A protein surface that mixes exposed hydrocarbon with charged side chains and bare backbone poses an awkward problem: a binder must cover the greasy parts while compensating any polar group it takes away from water. The target here, a response regulator from Halobacteria (possibly a single domain of it), presented such a surface along one helix and its neighboring loops.

Target sequence: MADVLIVEDLGLQRAVLRGFLSTTHTVVGEATTEREAVRLARHHAPDVVVMDLNLERGNGVEATAVIKTLDPSIAVVVSTVTVTEAVREQAMEAGADAYLSKPYGKADLLEAIESTLG

Starting design, a 90-residue minibinder: MTPEEREAALEAYAEYLRFAREEVERRGVDYPKLVIEDFRRMVERVSYEELSEVTKVQLLVLAFFIIDNRDRVPEEVYRAAEEARRRLLA

Folding the sequences together gives this model.
């Protein structure tokens, strides 16, 4: 069981993530912007952040880098429909601990989180 | 983005939303309401020329749902979805 922060700007997608996670983990917060993601990561010190790279206000790659600088022990699982090699490389360079390409199911998400918890 | 990549992205996002619908409806969440809210937010702030290809795909899929569910959405939302589809498919 881990404390998870969701970062996703679309309400439907946040509702899905909340549902996937709530049976196994604790969702400690939900952010829709890069700034909010950093603020909530600092406040809650989650074990894992599920980060959508496509944010209305901000950049999930930059948010990942800032969070990993703030606290390297916070794991970041990237969740995105954007699947270019350049975007994947940017996310991994920013410190992402796992990368999930949409579509994925509950089992895929939970497995990715488990892989980051060691 | 190639036409093949765009089609694959449309399928991927539509499939993800199908799983999303099943998850939220099992829990009693109003799926159409969430779609309408996301669509309104996206079109309220949009210059179509500035959208990424990923965002265009997302918006198009939401528009298709709204058009297919005209009887469950406000007329202004339906008209906006028709306009979005026209602009994004042109």
């Amino acid at each position: 069981m881990a404390d998870v922060l969701i970062v996703e700007d679309l309400g439907l997608q946040r509702a899905v993530l909340r549902g996937f996670l709530s049976t196994t983990h604790t969702v400690v917060g939900e952010a829709t912007t890069e700034r909010e993601a950093v603020r909530l990561a600092r406040h809650h010190a989650p074990d894992v952040v599920v980060m959508d790279l496509n944010l209305e206000r901000g950049n999930g790659v930059e948010a990942t880098a800032v969070i990993k600088t703030l606290d390297p022990s916070i794991a970041v699982v990237v969740s995105t429909v954007t699947v270019t090699e350049a975007v994947r490389e940017q996310a991994m360079e920013a410190g992402a601990d796992a990368y999930l390409s949409k579509p994925y199911g509950k089992a895929d998400l939970l497995e990715a989180i488990e892989s980051t918890l060691g | 983005m190639t036409p093949e990549e765009r089609e694959a992205a449309l399928e991927a996002y539509a499939e993800y939303l199908r799983f999303a619908r099943e998850e939220v409806e099992r829990r009693g969440v109003d799926y159409p309401k969430l779609v309408i809210e996301d669509f309104r937010r996206m079109v309220e702030r949009v210059s179509y020329e500035e959208l990424s290809e990923v965002t265009k795909v997302q918006l198009l899929v939401l528009a298709f749902f709204i058009i297919d569910n005209r009887d469950r959405v406000p007329e202004e939302v339906y008209r906006a979805a028709e306009e979005a589809r026209r602009r994004l498919l042109a």

All structures and binding outcomes described here were computed, and none was measured.

The binder's first helix lay along the target helix from Leu12 to Phe20 and reached the loop at Pro103. Its second helix met target residues Asp9 to Leu12, and its third approached the loop at Asn54. Each mutant was made from the template, meaning the best design so far, and judged against it.

The first mutant carried L62Y, in the binder's third helix, where leucine had no consistent contact with the target. Its predicted association was favored over that of the starting design, and it became the template. Tyr62 grazed target Leu10, Leu12 and Gln13, while binder Tyr13 settled against target Val81 and binder Arg45 formed a salt bridge with target Asp9. The longer side chain may have helped seat the binder, since its own contacts were light.

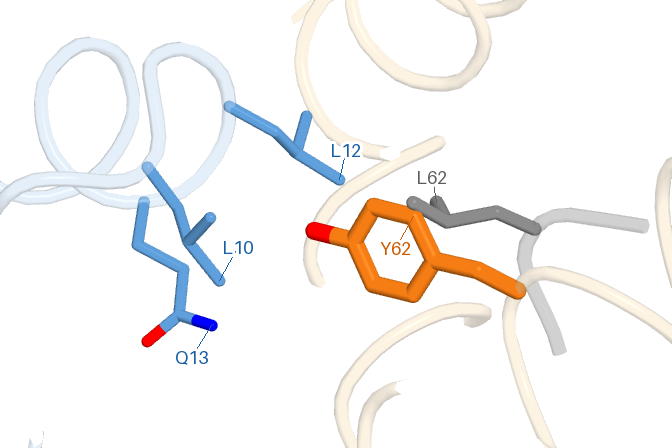
L62Y beside target Leu10, Leu12 and Gln13, with the old side chain gray, the new one orange and target residues blue. Each close-up shows one of several predicted models, with close polar atoms joined by dashes; the description keeps to bonds found in a majority of the models.

The next mutant combined E23F in the first helix with D38M in the second. Glu23 had rested on target Phe20, and Asp38 had lain against target Leu10 while hydrogen bonding to the backbone of Gly11 and Leu12. Predicted affinity decreased sharply relative to the template. No reliable bound arrangement emerged, and the pair alone could not show which substitution was responsible.

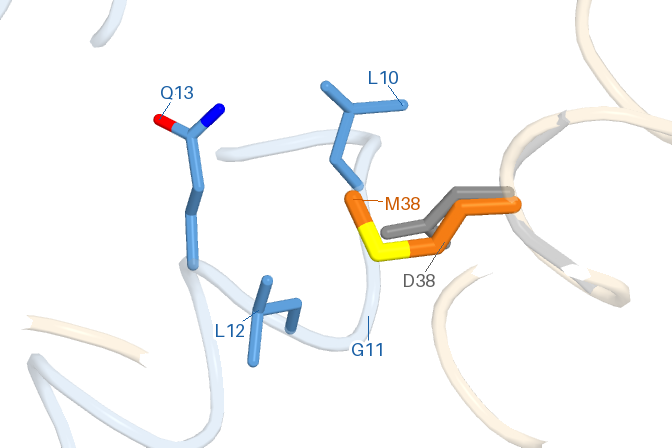
D38M near target Leu10, Gly11, Leu12 and Gln13, with the mutant overlaid on the earlier design's pose.

A20I enlarged a first-helix alanine that sat against target Leu12. This mutant was predicted to bind worse, and it could not be placed on the target with confidence. A bulky, branched side chain plausibly needed more room than the closely apposed helices allowed.

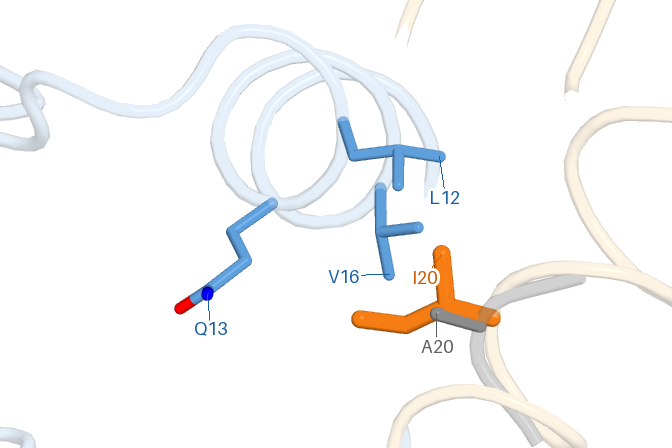
A20I with target Leu12, Gln13 and Val16.

Y16W replaced a first-helix tyrosine lying against target Gln13, Lys102 and Pro103. The modelled interface became stronger, and Trp16 joined Tyr62 in the template. Tryptophan kept those neighbors, reached target Val16 and Tyr104, and hydrogen bonded to Gln13; binder Val24 also met target Val16. The larger ring probably spanned the space between target helix and loop more completely.

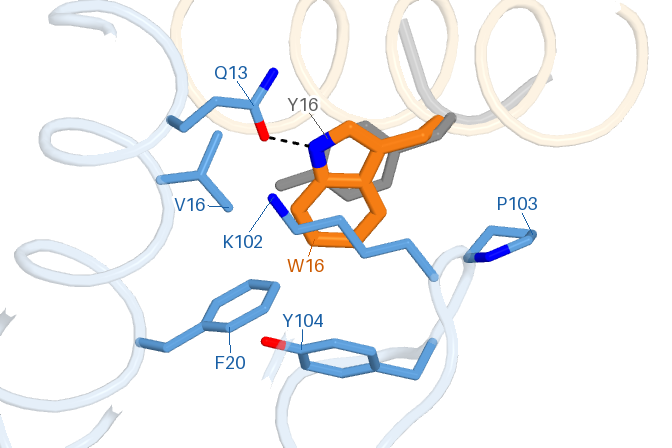
Y16W among target Gln13, Val16, Phe20, Lys102, Pro103 and Tyr104.

T55Y changed a third-helix threonine that only brushed target Asn54 and Glu56. The substitution seemed to do little for predicted binding and was not kept. Tyr55 leaned on target Glu56, and binder Tyr62 on target Leu10. Binder Tyr13 switched its hydrogen bond from target Gln13 to Asn54, while binder Gln58 lost its own to Asn54, so gains and losses may have cancelled.

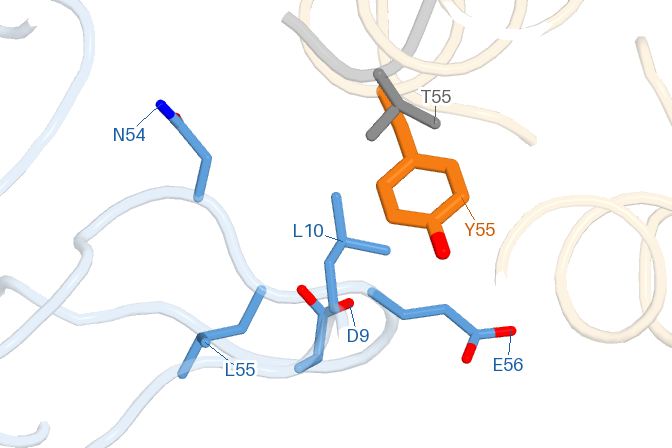
T55Y near target Asp9, Leu10, Asn54, Leu55 and Glu56.

A20E returned to the binder alanine facing target Leu12. Predicted affinity went down steeply, with no dependable model of the complex. Like isoleucine, glutamate added bulk, but it would also have pressed a charge against hydrocarbon, which could explain the larger penalty.

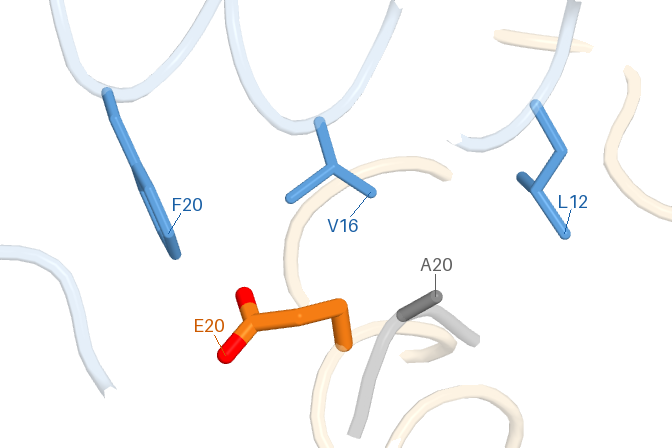
A20E with target Leu12, Val16 and Phe20.

E23L put leucine in place of the binder glutamate resting on target Phe20. Its computed association was disfavored relative to the template. Leu23 merely skimmed target Ala15, Val16 and Gly19. Binder Tyr62 gained a hydrogen bond to target Gln13, but binder Trp16 lost its own, and binder Glu15 left target Pro103. These scattered changes suggested a less suitable seating of the first helix.

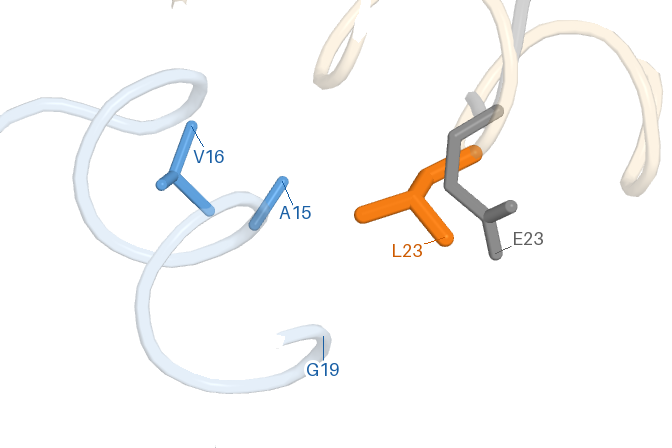
E23L near target Ala15, Val16 and Gly19, with the old binder overlaid on the new pose.

T55K placed lysine where the binder's threonine lightly touched target Asn54 and Glu56. Predicted affinity increased over the template, and the substitution was carried forward. Lys55 formed a salt bridge with target Asp9, hydrogen bonded to the backbone of Asn54 and lay against Leu55. Elsewhere, binder Phe19 traded target Gly105 for Tyr104, binder Tyr13 lost its bond to target Gln13, and binder Val54 left target Val83. A flexible cation probably suited this acidic patch in a way that threonine and tyrosine could not.

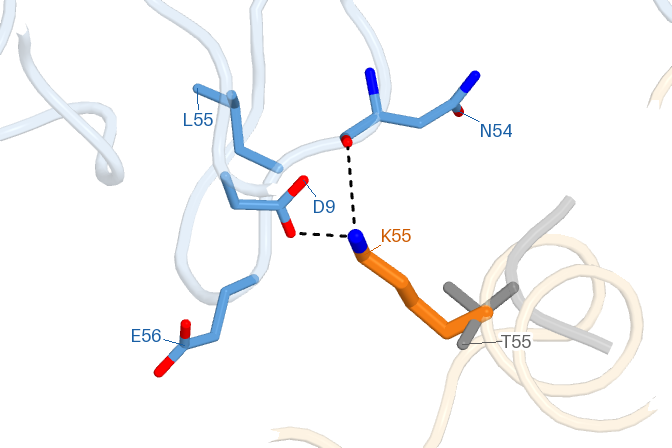
T55K with target Asp9, Asn54, Leu55 and Glu56.

D38K reversed the charge of the binder aspartate that engaged the backbone of target Gly11 and Leu12. The mutant was predicted to bind far worse and yielded no trustworthy placement. Those target residues began a helix, where backbone NH groups generally lack partners. A carboxylate can accept their hydrogen bonds, whereas a lysine side chain cannot, which likely accounted for the loss.

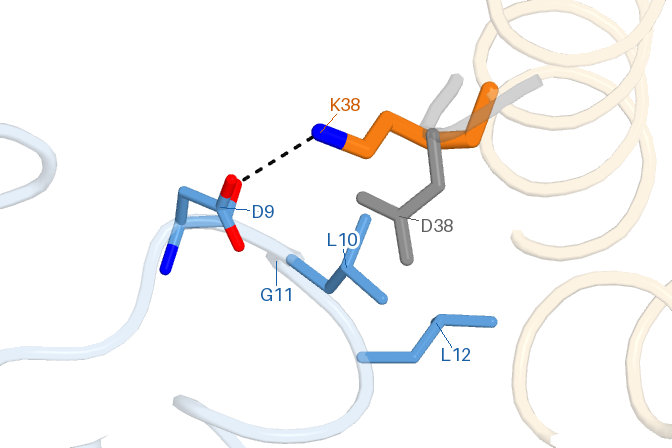
D38K beside target Asp9, Leu10, Gly11 and Leu12.

D38R and R45N came together, replacing that same aspartate and a binder loop arginine paired with target Glu56. The interface was predicted to become far weaker, and its geometry was left uncertain. Arginine would be expected to share lysine's difficulty at position 38, but removing the salt bridge could also have contributed.

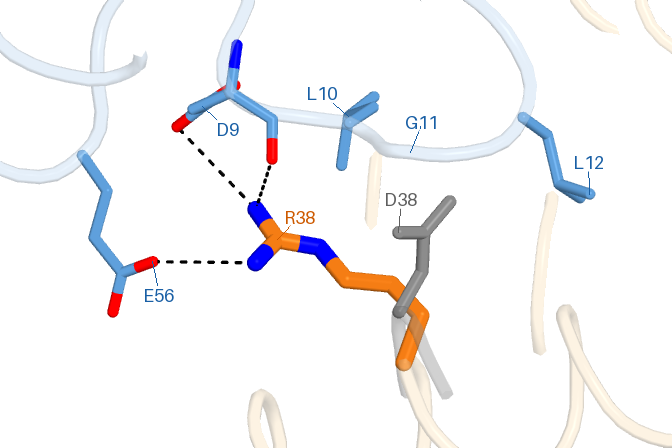
D38R with target Asp9, Leu10, Gly11, Leu12 and Glu56.

Y13R exchanged a first-helix tyrosine that leaned on target Val81. The change seemed to hurt predicted binding. Arg13 still reached Val81, and binder Gln58 gained target Leu10, but binder Glu5 parted from target Thr84 and binder Arg45 lost its salt bridge to target Glu56. An aromatic ring may have been a better neighbor for valine than a charged chain.

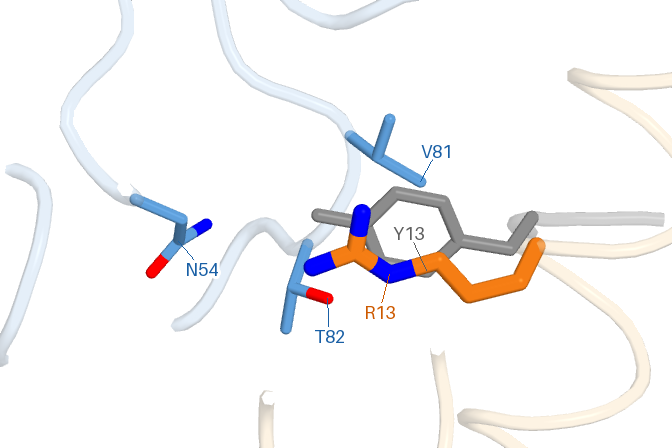
Y13R near target Asn54, Val81 and Thr82.

V54T swapped a methyl for a hydroxyl on binder Val54, a third-helix residue touching the target's Asn54. Predicted affinity went down. Thr54 preserved that contact, while binder Phe19 lost target Tyr104. The local contacts did not explain the decline.

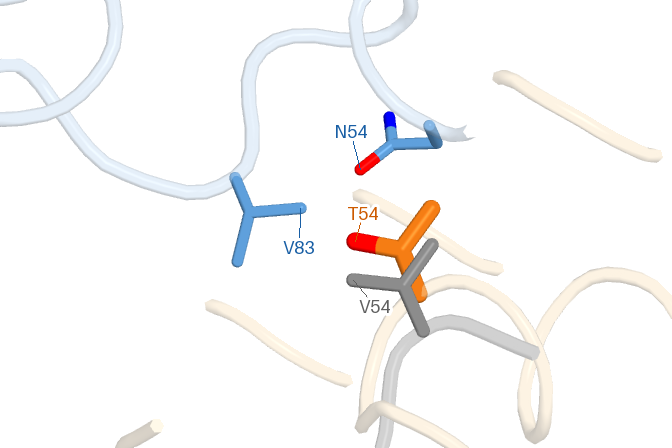
V54T with target Asn54 and Val83.

K55S shortened the binder lysine that engaged target Asp9, Asn54 and Leu55. Its modelled association was disfavored, so lysine stayed in the template. Binder Ser55 and Ser52 both hydrogen bonded to target Asn54, and binder Phe19 regained target Gly105. These contacts apparently could not replace the salt bridge and the packing of the longer chain.

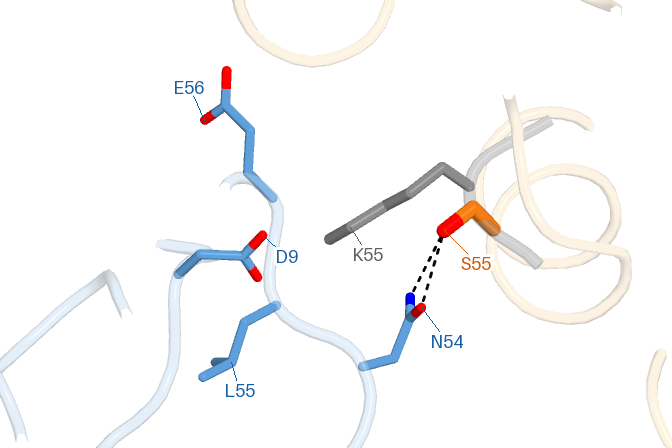
K55S beside target Asp9, Asn54, Leu55 and Glu56.

D38N turned the binder carboxylate at target Gly11 and Leu12 into a neutral amide of similar size. With the template as reference, predicted affinity decreased greatly, and no convincing complex was obtained. Because the shape hardly changed, this mutant suggested that the start of the target helix needed the negative charge, the paired acceptor oxygens, or both.

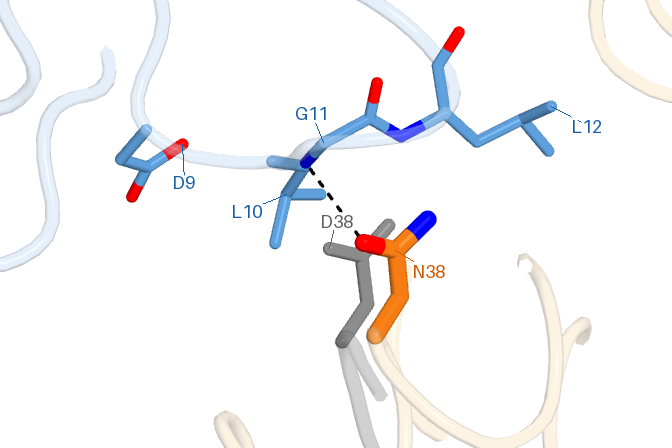
D38N near target Asp9, Leu10, Gly11 and Leu12.

E23Y offered target Phe20 an aromatic neighbor in place of the binder's glutamate. The mutant was computed to bind worse. Tyr23 nevertheless contacted target Val16, Gly19 and Phe20 and hydrogen bonded to the backbone of Gly19 and Phe20, while binder Phe19 lost target Tyr104. The richer local contacts gave no clear reason for the result.

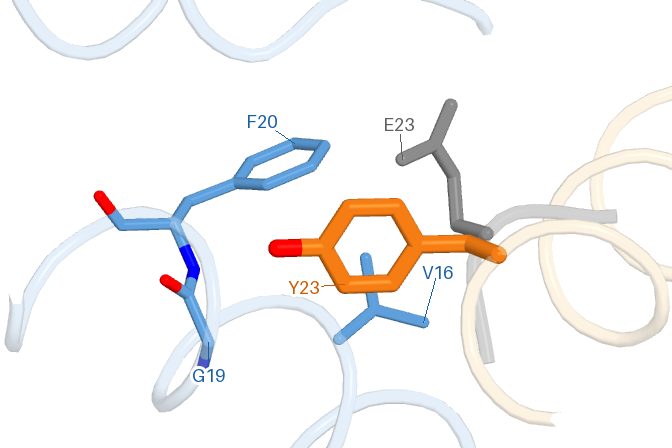
E23Y with target Val16, Gly19 and Phe20.

E23I put a branched hydrocarbon at the same position, where glutamate met target Phe20. The predicted interface became weaker, although Ile23 lay against target Val16 and Phe20 and binder Val54 recovered target Val83. Leucine, tyrosine and isoleucine had all removed a charge, so glutamate may have offered an electrostatic or solvation benefit that the contacts did not reveal.

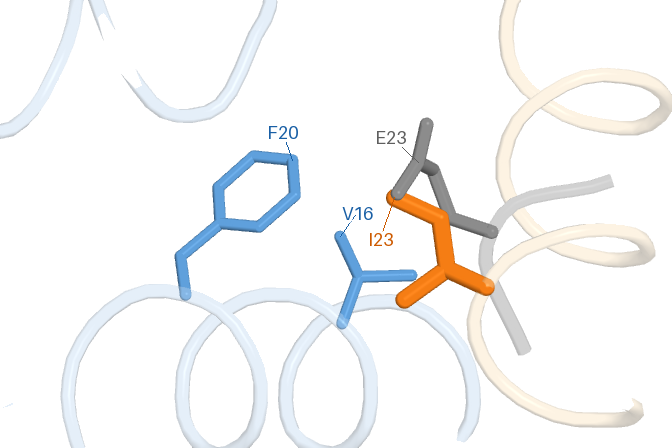
E23I beside target Val16 and Phe20.

V54A and Q58V together trimmed the third helix, where Val54 touched target Asn54 and Gln58 grazed target Leu10 and Asn54. The pair seemed to help predicted binding, and both entered the template. Ala54 met target Asn54 and Val83, Val58 brushed target Leu10 and Val81, and binder Tyr13 and Tyr62 gained hydrogen bonds to target Gln13. Binder Phe19 lost target Tyr104, binder Lys55 lost target Leu55, and binder Arg45 lost its salt bridge to target Glu56. Smaller side chains may have let the helix settle closer, though neither substitution could be credited alone.

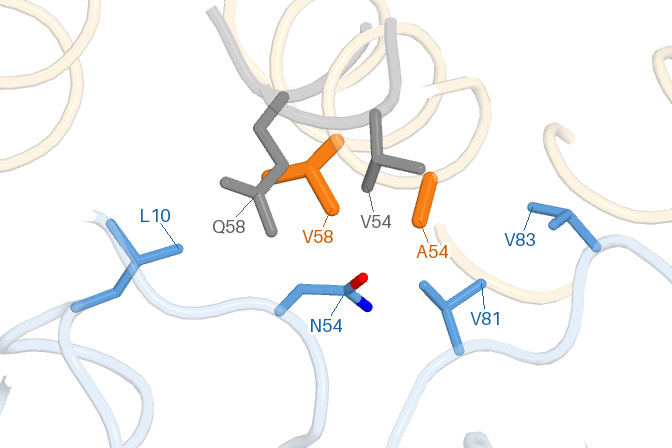
V54A and Q58V with target Leu10, Asn54, Val81 and Val83.

R41N replaced a second-helix arginine that hydrogen bonded to the backbone of target Asp9 but sat near the like charge of target Arg14. Predicted affinity stayed about the same, and the template was retained. Asn41 made no lasting contact, and binder Arg45 now lay near target Arg57. Relief of the original repulsion may have offset the lost hydrogen bond.

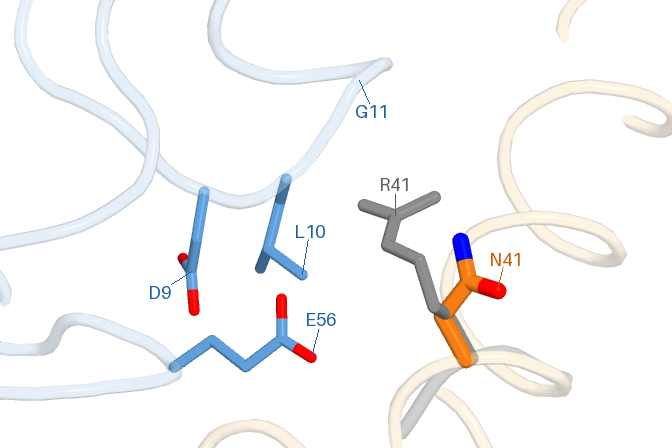
R41N near target Asp9, Leu10, Gly11 and Glu56.

The best design overall carried Y16W, V54A, T55K, Q58V and L62Y. It was predicted to bind far better than the starting design, with a confidently modelled interface.

Final sequence: MTPEEREAALEAYAEWLRFAREEVERRGVDYPKLVIEDFRRMVERVSYEELSEAKKVVLLVYAFFIIDNRDRVPEEVYRAAEEARRRLLA

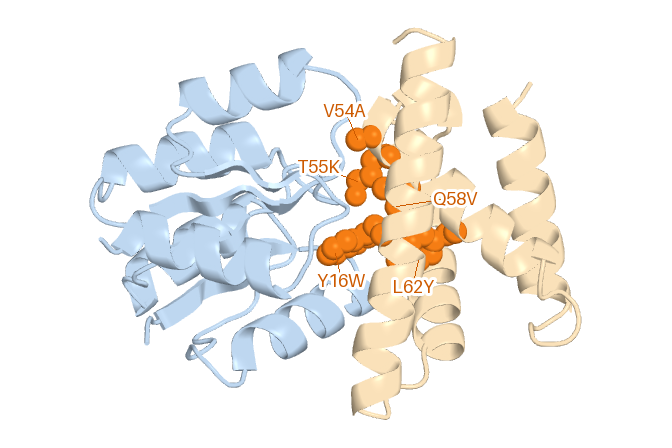
The whole final complex, with the target pale blue, the binder pale orange and side chains that differ from the start as orange spheres.

Taken together, the predictions favored a binder with aspartate at position 38 to meet the backbone at the start of the target helix, a small alanine at 20 against target Leu12, and tryptophan at 16 to reach from that helix to the Pro103 loop. They favored tyrosines at 13 and 62 around target Gln13, and glutamate at 23 beside target Phe20. In the third helix they preferred alanine at 54 and valine at 58 as a pair, along with lysine at 55, although the lysine was not among the final model's firm contacts. Binder Arg41 appeared replaceable.

The predictions argued most strongly against replacing binder Asp38, even with asparagine, and against glutamate at position 20. They also disfavored hydrophobic bulk at 20 or 23, arginine at 13, threonine at 54 and serine at 55. On this target, added contacts did not by themselves ensure better predicted binding.